Fitting an antibody to a bacterial cupin

Let's begin with a tryptophan. It sits in a proline-rich loop of our target, a cupin domain-containing protein from Propionibacteriales, and its broad ring offers plenty of surface for packing.

Here is the target, possibly one domain of the full protein: MINPHLRTGVRNDRAPAVVTADQLTVETRQSAGATRIAAIHRGMGADRIWLGKVLNDPAYRSVPHHHAGAETGGYVLEGKARIYFGEGYREYYDLDEGDFVQVPPWLPHIECNRSKDARLVWLTARTPDNLVVNLPDVDLPPSEFAS

And here is our starting binder, an antibody Fv: VH: EVQLVESGGGLIQPGGSLRLSCAASGLTISFNYMSWVRQAPGKGLEWVSVIFSVGMKEYADSVKGRFTISRDNSKNTLYLQMNSLRAEDTAVYYCARMSTDGFSWGQGTLVTVSS VL: DIQMTQSPSSLSASVGDRVTITCQASQDIYTALNWYQQKPGKAPKLLIYDASTLHTGVPSRFSGSGSGTDFTFTISSLQPEDIATYYCQQTLEPLSTFGQGTRLEIK

A model of the two together, with the target as the first chain:
Amino acid sequence: MINPHLRTGVRNDRAPAVVTADQLTVETRQSAGATRIAAIHRGMGADRIWLGKVLNDPAYRSVPHHHAGAETGGYVLEGKARIYFGEGYREYYDLDEGDFVQVPPWLPHIECNRSKDARLVWLTARTPDNLVVNLPDVDLPPSEFAS
Amino acid sequence: EVQLVESGGGLIQPGGSLRLSCAASGLTISFNYMSWVRQAPGKGLEWVSVIFSVGMKEYADSVKGRFTISRDNSKNTLYLQMNSLRAEDTAVYYCARMSTDGFSWGQGTLVTVSS
Amino acid sequence: DIQMTQSPSSLSASVGDRVTITCQASQDIYTALNWYQQKPGKAPKLLIYDASTLHTGVPSRFSGSGSGTDFTFTISSLQPEDIATYYCQQTLEPLSTFGQGTRLEIK
């Protein structure tokens, strides 16, 4: 069993590096209701890109946050998502399985799992690294989930 | 091309007020992380304030309660209202935007607080 | 908030020398660090962002490295036009903070 947090060996700049699905069985936990599993990261030798899976429990809502200078590409591998943004977090986009989203650097947002009974799985890429800056919580969250 | 042009600086007595403006072109202020950064004569750079696209604002402890960052989205302009000015607020004030493809700084506007 | 300690505060070197400036963060900032060059009377100019990425149009003699808390800025072969004050800046948190600056002069 291989821990995906650990380096998988000596870096070889003349060859591709492979991280197999088996190597992802060890989870990296960030907060209650969300699990981040790094696949491509500095620990395995990547210098300019982070790529991983992010699992959100049913009904999960993140705290407000942004990714500092990092740019994010997200893909909904499984489930239903919502991302709140804009003035007072009053704007949102809903995303379904197969949808892509780009989040610019420094943009505060809140992501949610719109399902009360199924998990949400993202494939997430972030350049150059997985930077996360949590912001003060909001007293009045954005609109309720759509049915 | 992004351009940020500050204005509104000048000489003011301690306790006075000034409003700085930053006119932007080549970017939309309401979509961006916008900041004021200052530099006292012969000193280093000091972060003063930021406004996010969501409207959240943050301030350095040294200016909390005296300075207010704001924006007018219809004019694409960032503001810094400076009240209860002190001698230590004397500096060149820069408007700045942070992004993945770099950052943009204005040319700065000088504020001098002196009797 | 995150404190940035920059070293040395001033430096004299000859044209052609390798120049090294360091910056230490009071906590892990990953790679969220920029380097700026400022000449007298001018706004700061971005040289390097995300610790090691050279900004467009910046000469290749400039480089940056590091992650976590310890960062290094290097000029591989000092040129006369590189006389300036250099600053690091953490870009992780909204209360962005700068190092105190390093004044670089030619001997």

Numbering runs sequentially along each chain, and residues without a heavy-chain or light-chain label belong to the target, like our tryptophan, W106. Every structure and outcome here is a model's prediction, untested by experiment. We compare each mutant with the best so far, the working design. Initially that is the starting antibody, which has no reliable docked position.

We begin in CDR-H2 with heavy-chain F52M+S53P+V54E, at positions with no established contacts. This variant is predicted to bind less strongly. It doesn't settle on the target either, so contacts can't explain the difference, and we keep the starting sequence.

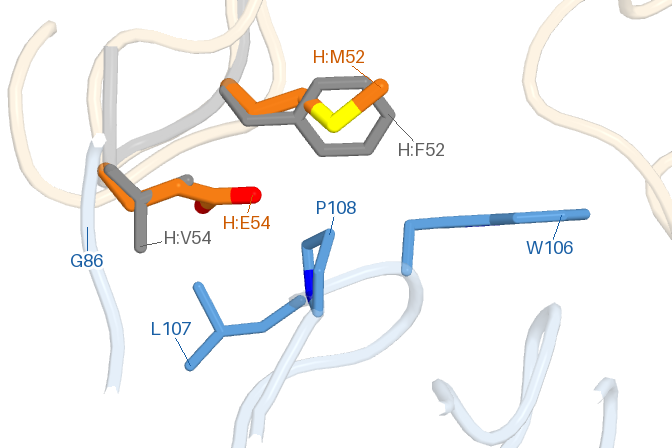
Heavy-chain V54E and F52M near target G86, W106, L107 and P108, with the old binder overlaid on the new pose, old side chains gray, new ones orange and target residues blue. Throughout, dashed lines are the polar contacts of just the one model drawn; only those that persist from model to model count as bonds in the text.

Next comes heavy-chain S99R with light-chain Y30F+L92F, again with no known contacts to lose. Honestly, this mutant looks like a step backward in the model. Its placement remains uncertain, leaving no structural explanation, and we set it aside.

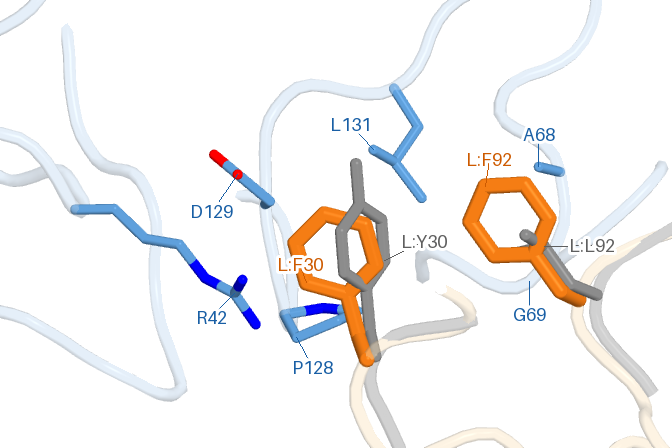
Light-chain L92F and Y30F near target R42, P128, D129 and L131, with the old binder overlaid on the new pose.

Now take heavy-chain Y33L+M56F+M98P, one substitution in each CDR of that chain, none at an established contact. The change seems to help predicted binding, and a defined complex appears. Heavy-chain L33 and P98 both lie against W106, while heavy-chain F56 meets P136. Compact nonpolar side chains plausibly suit the tryptophan, and aromatic rings often pack well on proline. We can't divide the credit, but all three enter the working design.

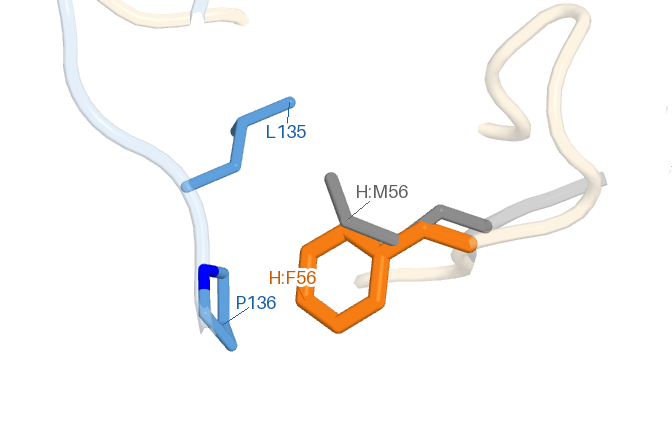
Heavy-chain M56F beside target L135 and P136.

Consider heavy-chain S53R with light-chain E93L+P94N. The serine grazes G86, E87, L107 and P108, the glutamate brushes W106, and the proline rests against that tryptophan. With these substitutions, the complex is expected to form far less readily. No dependable pose survives. Arginine may be too big for the serine's space, or asparagine too polar for the ring, and we keep none of them.

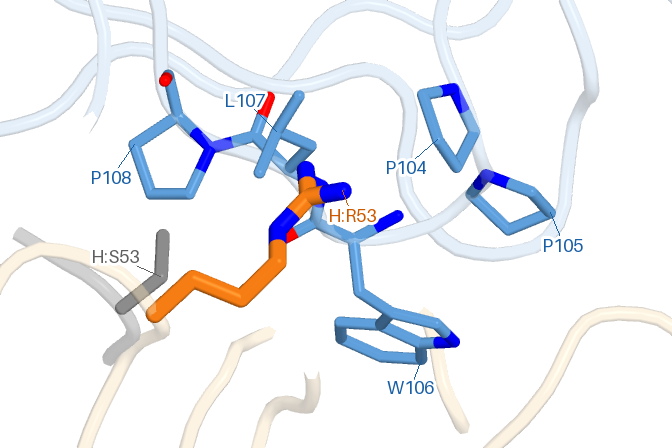
Heavy-chain S53R near target P105, W106, L107 and P108, with the mutant overlaid on the earlier pose.

Then we have heavy-chain F52Y with light-chain T31W+P94I. The phenylalanine nestles among H66, P108 and L135, the threonine just reaches R42 and P128, and the proline lies on W106. The variant probably binds far less strongly, by this prediction. The model can no longer place it. All three substitutions add bulk, so crowding is a possible cause, and the working design stays put.

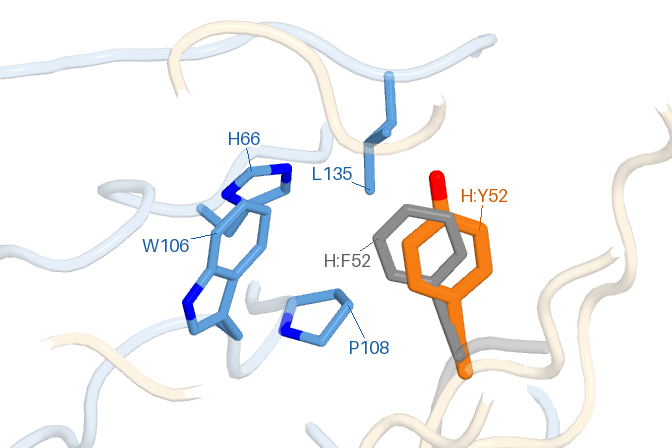
Heavy-chain F52Y near target H66, W106, P108 and L135, with the mutant overlaid on the earlier pose.

Over in CDR-L1, we try light-chain Y30N+T31Y. The old tyrosine leans on L131, while the threonine skims R42 and P128. Honestly, the mutant looks like a predicted improvement. Light-chain N30 only grazes D129, but light-chain Y31 spreads across P128, D129 and L131. Moving the ring along by one position seems to let it cover more of this loop, though neither substitution is tested alone. We carry both forward.

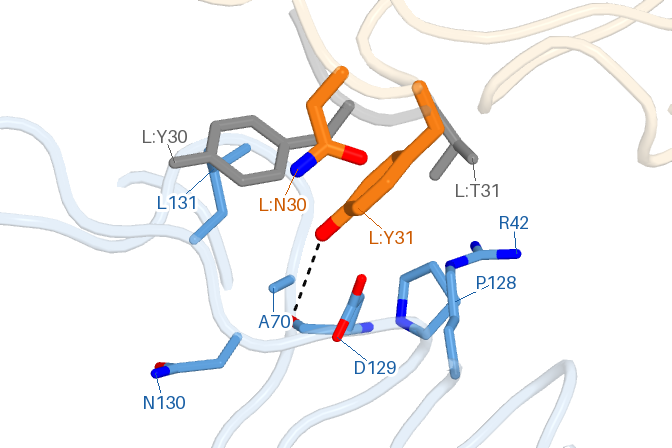
Light-chain T31Y and Y30N beside target R42, P128, D129 and L131.

Heavy-chain L33F with light-chain L92R replaces two leucines, the first touching W106 and the second L131. In the model, the change seems to hurt badly, and the docking becomes unreliable. Phenylalanine may crowd the tryptophan, while arginine brings charge to a greasy contact. Both leucines stay.

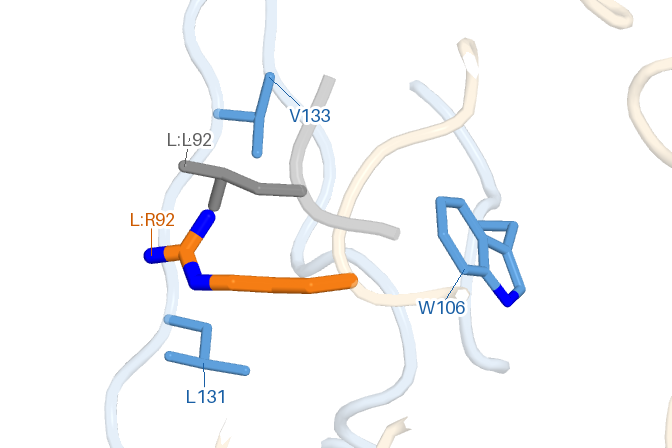
Light-chain L92R near target W106, L131 and V133.

What about heavy-chain F52A with light-chain Y31S? The phenylalanine contacts H66, P108 and L135, and the tyrosine covers P128, D129 and L131. If the binder takes these substitutions, its complex is predicted to form much less readily. There is no trustworthy pose to inspect, but removing two rings presumably strips packing from both patches. We retain the rings.

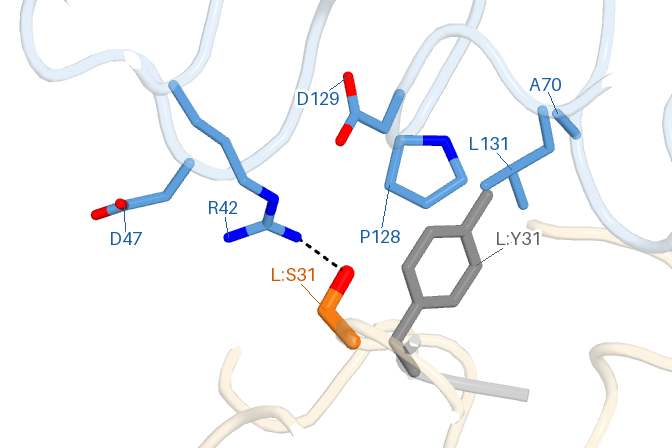
Light-chain Y31S near target R42, P128, D129 and L131.

In CDR-L3, we turn to light-chain T91M+P94A. The threonine touches W106, while the proline by now has no consistent partner. This variant is predicted to bind far more strongly. Both new side chains pack against W106, although heavy-chain T100 loses its contact with P105. Methionine's flexible, nonpolar chain may mold to the ring, and alanine may let the loop settle closer. The pair joins the working design, with the credit shared.

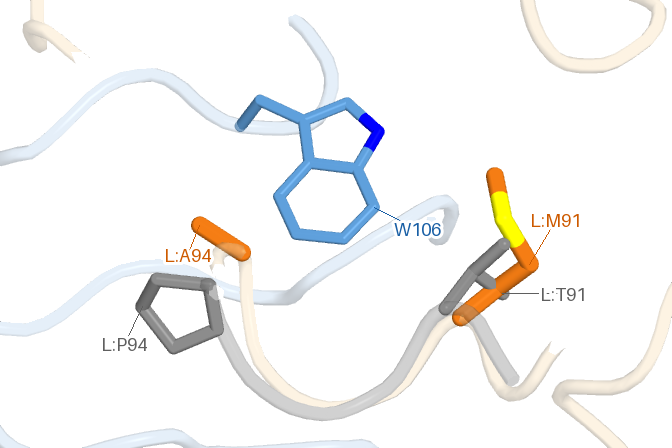
Light-chain T91M and P94A beside target W106.

Now for heavy-chain V54T+P98R with light-chain M91N. The valine sits against G86, Y89 and P108, and its backbone hydrogen-bonds to the backbone of G88. The proline and methionine both contact W106. Honestly, the modelled mutant looks like a big step backward, with no convincing placement. Three nonpolar contacts become polar or charged, which likely suits these surfaces poorly. We leave it behind.

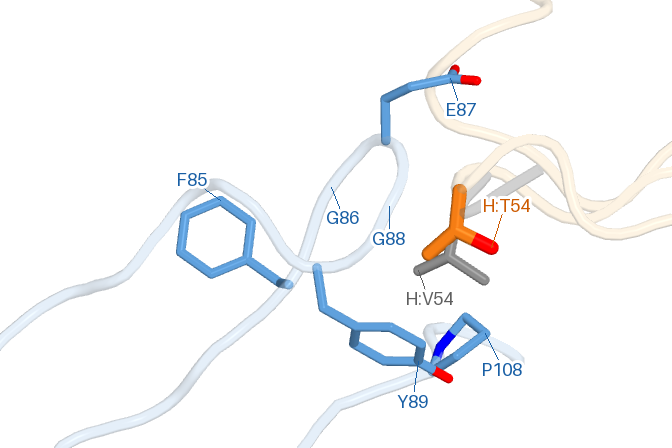
Heavy-chain V54T near target G86, G88, Y89 and P108, with the mutant overlaid on the earlier pose.

Heavy-chain V54T+P98E alters that same valine by Y89 and proline on W106, leaving the light chain alone. The change seems to hurt predicted binding severely, and again the pose is lost. It is tempting to conclude that neither charge belongs beside the tryptophan, but both mutants also carry heavy-chain V54T, which could be responsible. The working design is unchanged.

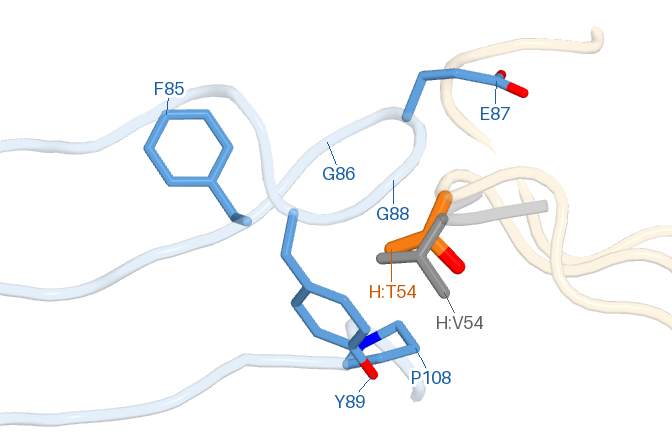
Heavy-chain V54T near target F85, G86, Y89 and P108, with the mutant overlaid on the earlier pose.

Take heavy-chain V54Y with light-chain L92I. The valine is tucked against G86, Y89 and P108, and the leucine now touches both L131 and V133. With this pair, the complex is expected to form far less readily, and no firm pose emerges. Tyrosine may overfill the valine's niche, or isoleucine may branch too near the backbone to fit as leucine does. We adopt neither.

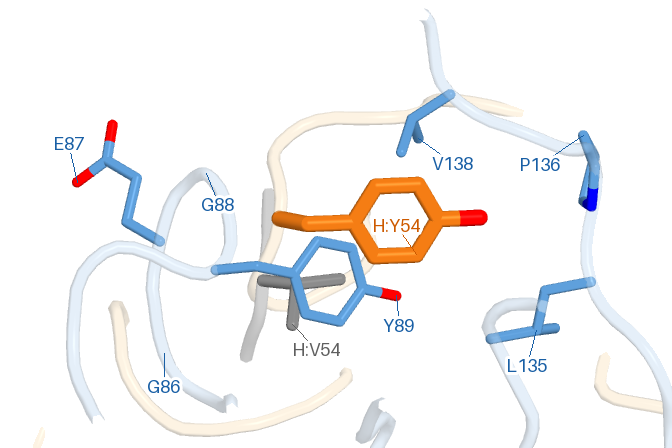
Heavy-chain V54Y near target G86, E87, G88 and Y89.

Heavy-chain G55A with light-chain E93S alters two glancing contacts, with E87 and W106 respectively. The variant probably binds much less strongly, according to the model. Here the antibody shifts. The alanine reaches V138 and the serine still brushes W106. Heavy-chain S30 gains a backbone hydrogen bond with E87, and heavy-chain F31 meets F85 and E91. But heavy-chain F52 leaves H66, and heavy-chain V54 loses both G86 and its bond to G88. Perhaps CDR-H2 needs glycine's backbone freedom to seat itself. We discard both substitutions.

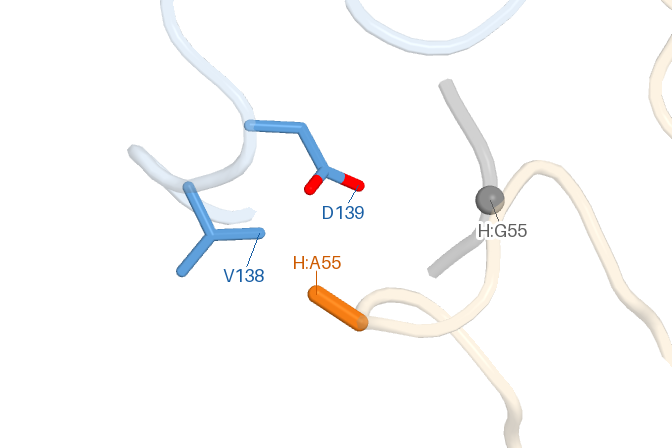
Heavy-chain G55A near target V138 and D139, with the old binder overlaid on the new pose.

Then there is heavy-chain P98S with light-chain L92T, replacing the proline on W106 and the leucine on L131 and V133. Honestly, this mutant looks like a large predicted setback, with no secure docking. Smaller, polar side chains probably cover these hydrophobic partners poorly, so we keep the originals.

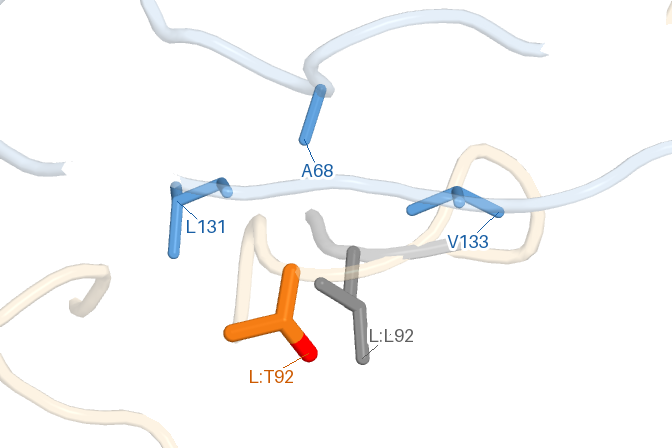
Light-chain L92T near target A68, L131 and V133.

The best design, then, carries heavy-chain Y33L+M56F+M98P and light-chain Y30N+T31Y+T91M+P94A. It is predicted to bind far better than the start, through a confidently modelled interface.

Here is its sequence: VH: EVQLVESGGGLIQPGGSLRLSCAASGLTISFNLMSWVRQAPGKGLEWVSVIFSVGFKEYADSVKGRFTISRDNSKNTLYLQMNSLRAEDTAVYYCARPSTDGFSWGQGTLVTVSS VL: DIQMTQSPSSLSASVGDRVTITCQASQDINYALNWYQQKPGKAPKLLIYDASTLHTGVPSRFSGSGSGTDFTFTISSLQPEDIATYYCQQMLEALSTFGQGTRLEIK

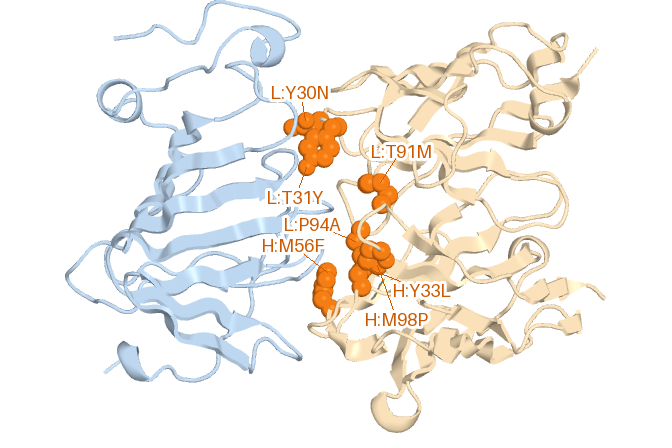
The whole final complex, with the target pale blue, the binder pale orange and side chains that differ from the start as orange spheres.

So what does this target want? The predictions favor a nonpolar cradle for W106, built from heavy-chain L33 and P98 and light-chain M91 and A94. In CDR-H2, they favor aromatic rings at heavy-chain F52, against H66, P108 and L135, and heavy-chain F56, against L135 and P136. Between those sit compact heavy-chain V54, packed by Y89 and backbone-bonded to G88, and flexible heavy-chain G55. Nearby, heavy-chain R71 in the framework forms a salt bridge with E87.

On the other side, they favor a ring at light-chain Y31, covering R42, P128, D129 and L131 and hydrogen-bonding to the D129 backbone. Light-chain N30 also touches L131 in the final model, and light-chain L92 supplies an aliphatic partner for L131 and V133.

Because the substitutions came in groups, the cautions are inferences too. The predictions favor keeping charged and polar side chains out of the tryptophan's cradle and away from light-chain position 92, avoiding extra bulk at heavy-chain positions 52 through 55, and preserving the rings at heavy-chain F52 and light-chain Y31.